A binder for this site on a thioesterase domain-containing protein had to solve two chemical problems at once. It had to satisfy the backbone hydrogen-bonding groups along an exposed strand, and it had to cover a neighbouring helix on which an acidic side chain lay close to glycines and an aromatic ring. All structures and binding outcomes described here were computed, not measured.

The target sequence was: MGLHFTSIEDGHSRCSLEIREGHFNPYGVVHGGVIYSLADTGMGGALYSRLKGDELCSTVEIKIVYFRPVTSGTLTCDSEVIRRGRRLAFTESEIRRGDRLIAKATGTFSIFKADGGLG

The starting design, a 77-residue minibinder, was: GSIFLPFPASQEPKVEAFIREFRKKHAKDEGGGIELTIYSFYDKNGELKPFLSIHHENDSERLMRRAARMVLKRLKQ

In silico complex, binder last:
Amino acid sequence: MGLHFTSIEDGHSRCSLEIREGHFNPYGVVHGGVIYSLADTGMGGALYSRLKGDELCSTVEIKIVYFRPVTSGTLTCDSEVIRRGRRLAFTESEIRRGDRLIAKATGTFSIFKADGGLG
Amino acid sequence: GSIFLPFPASQEPKVEAFIREFRKKHAKDEGGGIELTIYSFYDKNGELKPFLSIHHENDSERLMRRAARMVLKRLKQ
């Protein structure tokens, strides 16, 4: 997909995505699924910085609101862990093209230990 | 949605090998819809901190968890 992190630190992450031909829907705008994936991965990265050594996390739910279509350029996604409990974390994410707000997301992630949490 | 699986930087070759083998086994069905990506970042101490993103094209938690278990089993070997 072309997504890369530019920073991950202390419950915060920034990642970016350069828009390419493969990102478009049939109407010539960036597919909502691409925007969703950027938010999901960005919030996952932010939460990664708050995981203990034997922990992993999984997306439980993401709510995303799309404000503007995008046809070109580079998207930046800034994500933040709002609150981390023992088993759940709440996150948020904003996706921009330059100064233009494209989408905003909130997320709930489960946190579990690698040895027993996968069923 | 995705599963995000941190792993020690010393084990990155094992994760890379797993990804290559997984893709080879599933070449005909495009990984069963599972996409595996390593992301890395240097923390404030200059240490490399990798993690694996496990994503299924249709958000199948069952398939993502299965892939995660396979990776974790490989890391114990």
């Amino acid at each position: 997909m072309g997504l890369h992190f530019t920073s991950i630190e202390d419950g915060h992450s920034r990642c970016s995505l350069e828009i390419r031909e493969g990102h478009f829907n049939p109407y010539g705008v960036v597919h909502g699924g691409v925007i969703y994936s950027l938010a999901d991965t960005g919030m996952g990265g932010a939460l990664y910085s708050r995981l203990k050594g034997d922990e992993l996390c999984s997306t439980v739910e993401i709510k995303i609101v799309y404000f503007r279509p995008v046809t070109s350029g580079t998207l930046t996604c800034d994500s933040e862990v709002i609150r981390r409990g023992r088993r759940l974390a709440f996150t948020e994410s904003e996706i921009r093209r330059g100064d233009r707000l494209i989408a905003k997301a909130t997320g709930t992630f489960s946190i579990f230990k690698a040895d027993g949490g996968l069923g | 949605g995705s599963i995000f699986l941190p792993f020690p930087a010393s084990q990155e070759p094992k994760v890379e090998a797993f990804i290559r083998e997984f893709r080879k086994k599933h070449a005909k069905d495009e990984g069963g819809g599972i996409e595996l990506t390593i992301y890395s970042f240097y923390d404030k101490n200059g240490e490399l901190k990798p993690f694996l993103s496990i994503h299924h094209e249709n958000d199948s938690e069952r398939l993502m968890r299965r892939a995660a278990r396979m990776v974790l089993k490989r890391l114990k070997q």

The binder's first strand paired with the target backbone, S2 with target T59 and F4 with target C57. Binder Y39, F41 and F51, on the second and third strands, formed an aromatic patch beside it, and the binder's second helix lay against target A114 and L118. Each step changed the incumbent, meaning the best design so far, and was judged against it.

The first step combined F4L with E61L, and here the changes lowered predicted binding. Binder F4 had rested against target D40, T41, G44, C57 and F109, whereas leucine reached only G44 and C57, keeping the backbone pairing. Binder position 61, on the second helix, merely grazed the target before and after. The reduced packing may have mattered, but the two changes were not separated. The starting design remained the incumbent.

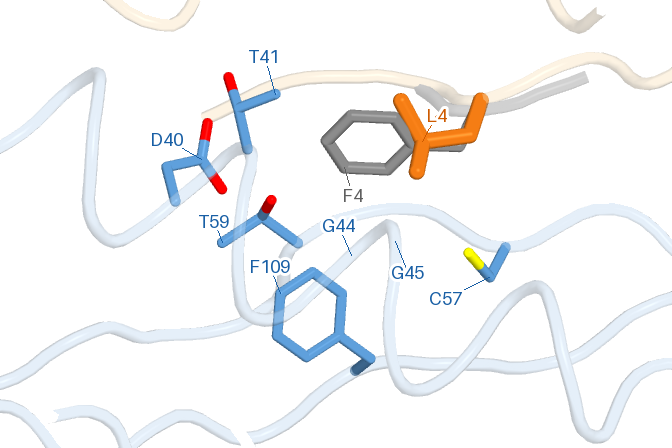
F4L is shown among target residues including D40, G44, C57 and F109, with the old side chain gray, the new one orange and the target residues blue. Each close-up shows one of several predicted models, with close polar atoms joined by dashes; a bond that most other predictions lack is treated as absent in the text.

The second step made L72V and K76R on the second helix. According to the prediction, they made the binder better at holding the target. Valine preserved the contact with target A114, while arginine formed a salt bridge with target D115, which lysine had only brushed. Binder K44 also gained a salt bridge to target E9. A guanidinium group pairs well with a carboxylate, so R76 was a plausible contributor, although it was not tested alone. Both changes were carried forward.

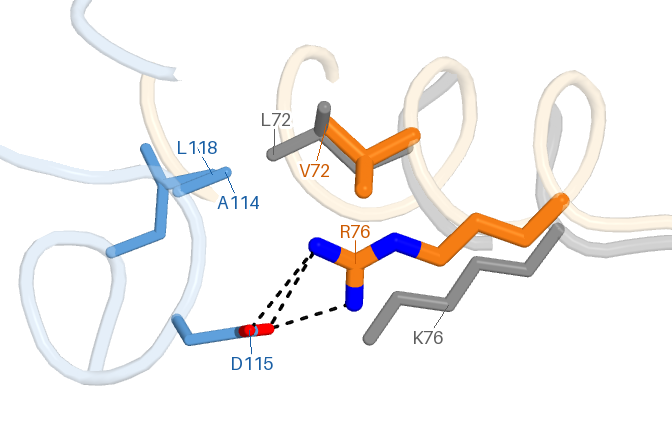
L72V and K76R are shown beside target A114, D115 and L118.

When S2N, L5P and Y39F were introduced into the incumbent, predicted binding was greatly weakened. No reliable bound arrangement emerged, so only the old contacts could be read. Binder S2 had hydrogen-bonded to target D40, L5 had lain against target L56, and Y39 had covered target L3, F5 and T41. Proline lacks a backbone NH and may have distorted the pairing strand, but the other changes could not be excluded. None was kept.

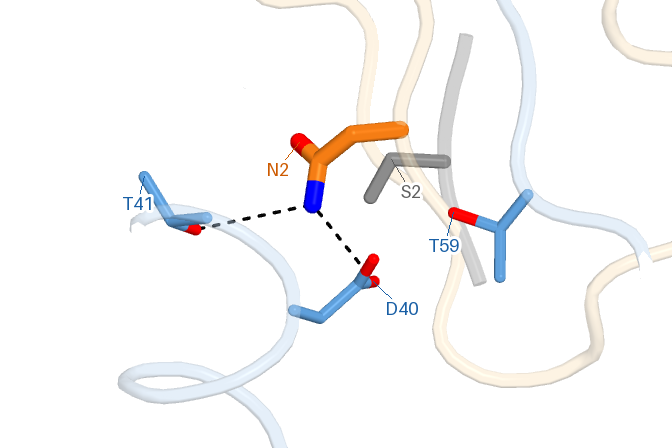
S2N is shown with target D40, T41 and T59.

For P50A, on the third strand, the predicted outcome was a large gain of affinity. Both proline and alanine only skimmed target Y48. Binder K44 switched its salt bridge from target E9 to D10, and binder K49 lost contact with target Y48. These shifts did not explain the gain. One inference was that removing proline let the strand adopt a more regular shape next to binder F51. P50A joined the incumbent.

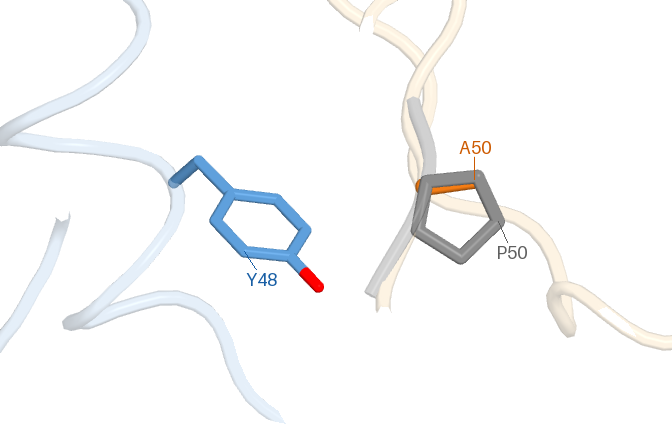
P50A is shown near target Y48.

The fifth step paired K44R with R76I, which lowered modelled binding. Arginine at binder loop position 44 retained the salt bridge to target D10 but no longer leaned on E9. Isoleucine, short and uncharged, could not replace the bridge from binder R76 to target D115, and binder V72 lost contact with target A114. The end of the helix may therefore have lost an anchor. The incumbent stood.

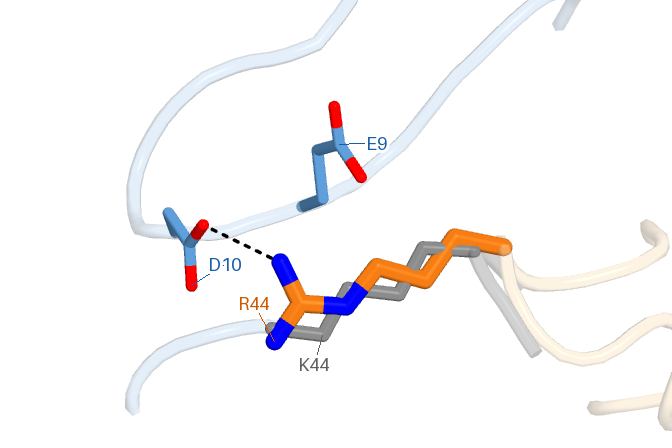
K44R is shown with target E9 and D10.

The sixth step made F4Y and F51Y, and according to the prediction the binder became much worse at holding the target. Binder Y4 hydrogen-bonded to target D40 but gave up packing against D40, T41 and F109, while binder S2 lost its own bond to D40. Binder Y51 still touched target F5, G45 and Y48. A buried hydroxyl must shed its water, a cost that either ring might have incurred. Both changes were discarded.

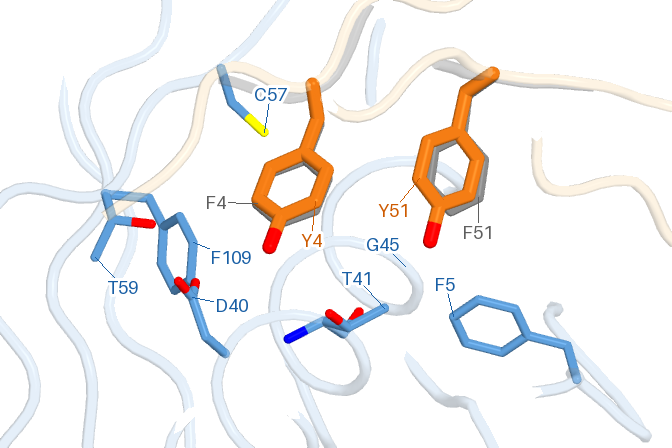
F4Y and F51Y are shown among target residues including F5, D40, G45 and F109.

When Y39L, K44I and F51Y were introduced together, computed binding was sharply weakened, and the binder could not be placed with confidence. The changes removed the ring that had covered target L3, F5 and T41, removed the charge paired with target D10, and added a hydroxyl to the ring facing target G45 and Y48. Any of these could have contributed, and the incumbent was retained.

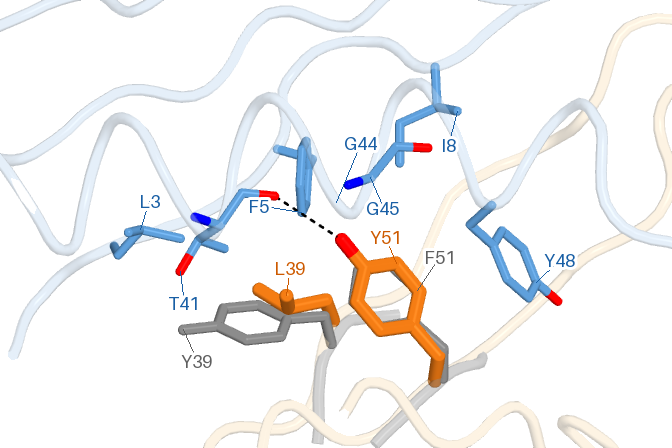
F51Y and Y39L are shown with target residues including L3, F5, T41, G45 and Y48.

For S2Q, F4V and E12I, the predicted outcome was a gain of affinity. Glutamine lay against target D40 and hydrogen-bonded to both its side chain and its backbone, while preserving the pairing with T59. Valine touched only target G44 and C57, as leucine had, although its branched shape is better suited to a strand. Binder position 12, on the first helix, made no lasting contact in either form. Binder G1 gained a backbone hydrogen bond to target D40, and binder F51 reached target I8. No single change could take the credit, and all three were carried forward.

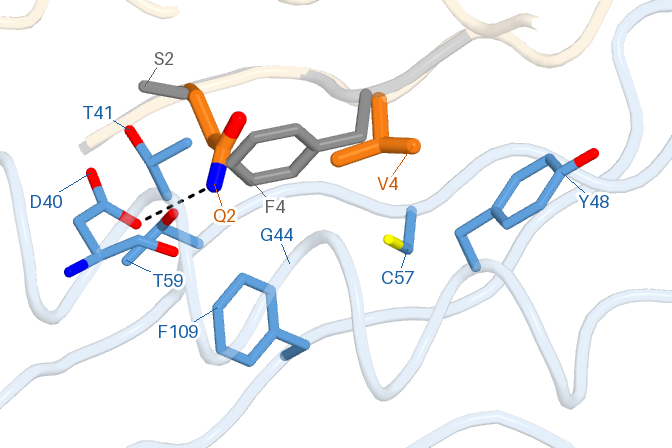
F4V and S2Q are shown with target residues including D40, G44, C57 and T59.

The ninth step made Q2H alone, which kept predicted binding about steady. Histidine lost the hydrogen bond to the side chain of target D40, but kept those to the D40 backbone and to T59, and added packing against T41. The bond to the carboxylate thus appeared replaceable. The incumbent kept glutamine.

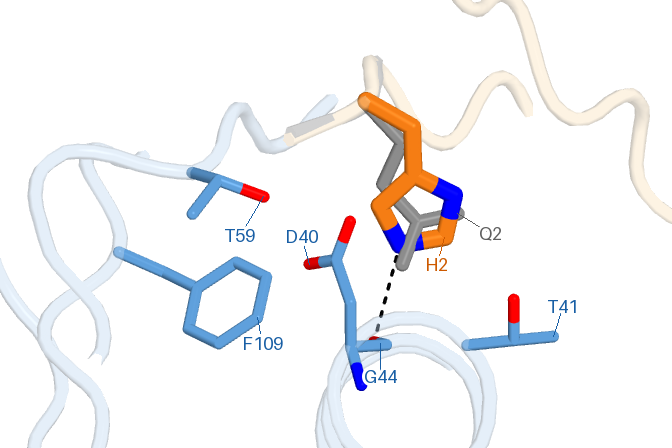
Q2H is shown with target residues including D40, T41 and T59.

According to the prediction, Y39V, A50Q and E61L together made the binder worse at holding the target. Valine at binder position 39 touched target F5 but fell short of L3 and T41. Leucine could not make the hydrogen bond that binder E61 now formed with target S58, and binder Q50, like alanine, scarcely met target Y48. Lost coverage and the lost polar contact were both reasonable explanations. The changes were dropped.

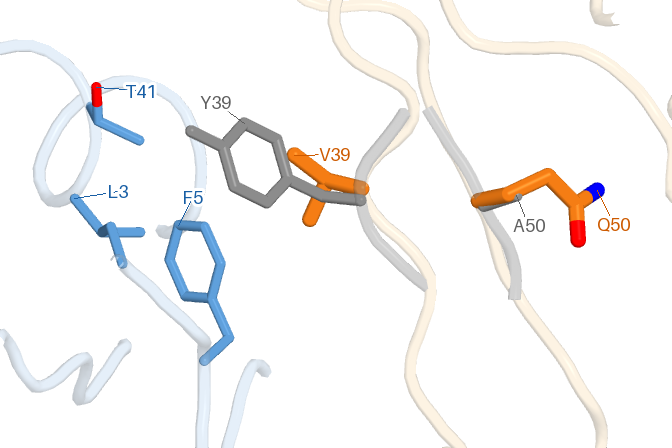
Y39V and A50Q are shown with target L3, F5 and T41.

When V4R and F41D were introduced into the incumbent, predicted binding was severely weakened, and no dependable complex was obtained. Binder V4 had sat against target G44 and C57, and binder F41 against target I8 and Y48. Each change put a charge where a nonpolar side chain had packed, which probably made burial costly. Neither was adopted.

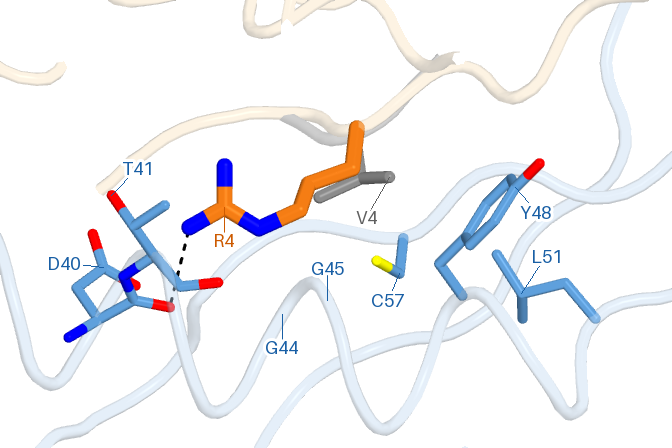
V4R is shown among target residues including D40, G44, Y48 and C57.

For Q2S with R69K, the predicted outcome was essentially no change in affinity. Serine still hydrogen-bonded to target D40 and paired with T59. On the second helix, lysine stayed against target L118, and the hydrogen bond moved from the backbone of L118 to that of G119. Both positions seemed to accept another side chain of similar chemistry, which also cautioned against crediting the eighth step to glutamine alone. The incumbent was unchanged.

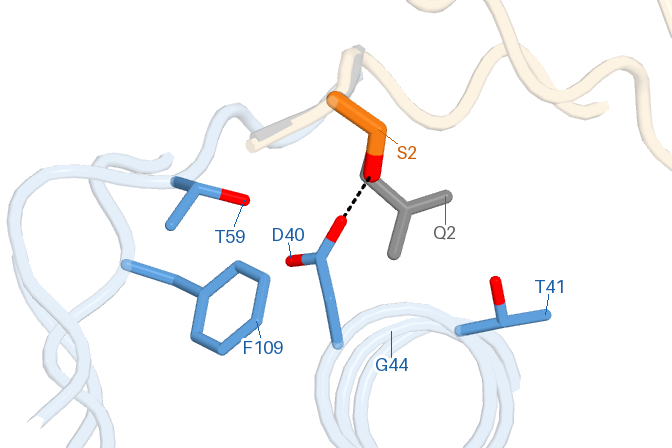
Q2S is shown with target residues including D40, T41 and T59.

The thirteenth step made V4W, and here modelled binding fell steeply. Tryptophan kept the backbone pairing and spread over target D40, G44, C57, S58, T59 and F109. However, binder G1 lost its hydrogen bond to target D40, Q2 lost its bond to that residue's backbone while gaining one to target T41, and binder P6 left target L56. The bulky ring had probably displaced the rest of the strand, so wider contact did not mean a better fit. Valine stayed.

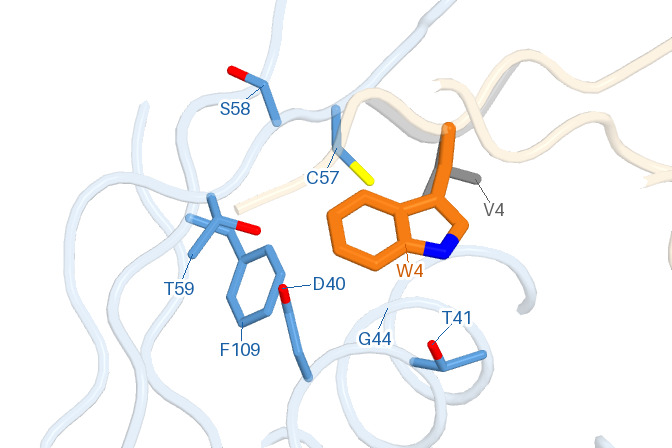
V4W is shown among target residues including D40, G44, C57, S58 and F109.

According to the prediction, I3A, L5M and R76M made the binder much worse at holding the target. On the first strand, alanine settled against target S58 and methionine kept the contact with target L56, but binder G1 and P6 lost contacts with target D40 and L56 respectively. Binder M76 gave up the salt bridge to target D115. That loss and the weaker strand preference of alanine could both have contributed. All three changes were set aside.

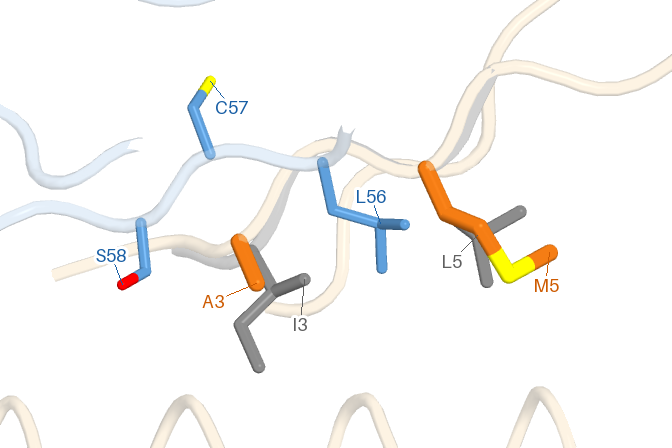
I3A and L5M are shown along target L56, C57 and S58.

When F41W, F51L and R65K were introduced, predicted binding was left essentially unchanged. Tryptophan covered target I8 and Y48, as phenylalanine had. Leucine retained target Y48 but lost F5, I8 and G45, and lysine, on the second helix, kept target G117 and L118 while losing F112. Either those contacts were dispensable or the larger ring at binder position 41 compensated. The incumbent was retained.

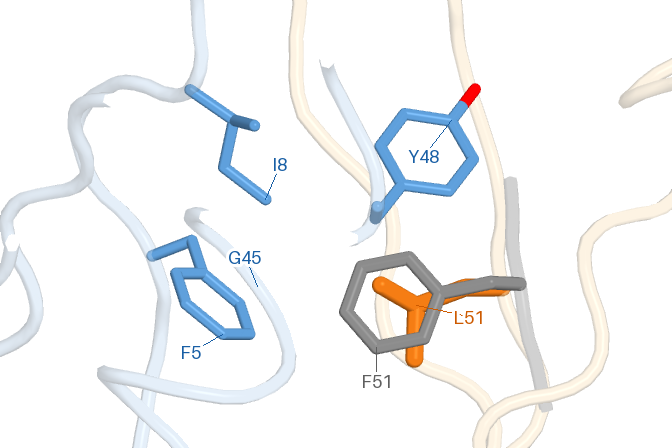
F51L is shown with target F5, I8, G45 and Y48.

For V4A, F51Y and R65W, the predicted outcome was a large loss of affinity. Alanine kept the backbone bond to target C57 but no longer packed against G44 or C57. Tyrosine lost target I8, and tryptophan exchanged a hydrogen bond to the backbone of target G117 for contact with L56 and S58. Every variant containing F51Y had fared much worse, which cast suspicion on its hydroxyl, although that change was never isolated. None of the three was kept.

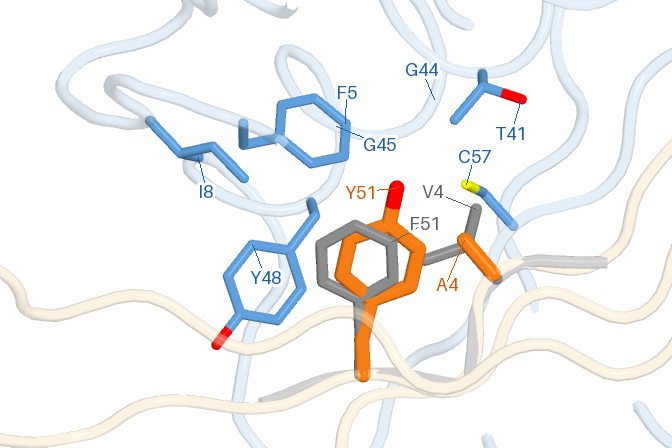
F51Y and V4A are shown with target residues including F5, I8, G44, Y48 and C57.

The best design overall was the incumbent from the eighth step, carrying S2Q, F4V, E12I, P50A, L72V and K76R. It was predicted to bind far better than the start, and its interface was modelled with confidence.

Its sequence was: GQIVLPFPASQIPKVEAFIREFRKKHAKDEGGGIELTIYSFYDKNGELKAFLSIHHENDSERLMRRAARMVVKRLRQ

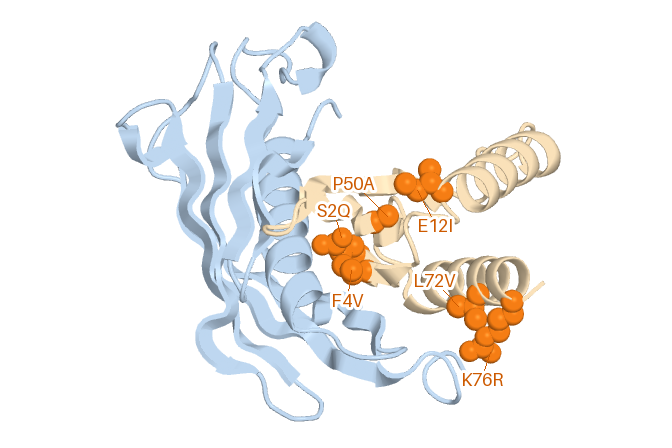
The whole final complex is shown with the target pale blue, the binder pale orange and the side chains that differ from the start as orange spheres.

Taken together, the predictions favored a binder whose first strand paired with target C57 and T59. Binder position 2 suited a polar side chain near target D40, with glutamine, histidine and serine performing similarly. Binder position 4 suited a nonpolar side chain against target G44 and C57, valine in the best design and phenylalanine before it. Tryptophan there was strongly disfavored, while leucine, alanine, tyrosine and arginine appeared only in losing combinations. Alanine was strongly preferred to proline at binder position 50, despite hardly touching the target.

Around that strand, the predictions favored tyrosine at binder position 39, an aromatic ring at 41 and a nonpolar side chain at 51, together covering target F5, I8 and Y48. On the second helix they favored glutamate at 61 near target S58, arginine or lysine at 65 and 69 along the target loop around L118, and arginine at 76 opposite target D115. On the evidence of combined changes, the features to avoid were proline at binder position 5, charge at 4 or 41, a hydroxyl at 51 and loss of the positive charge at 76.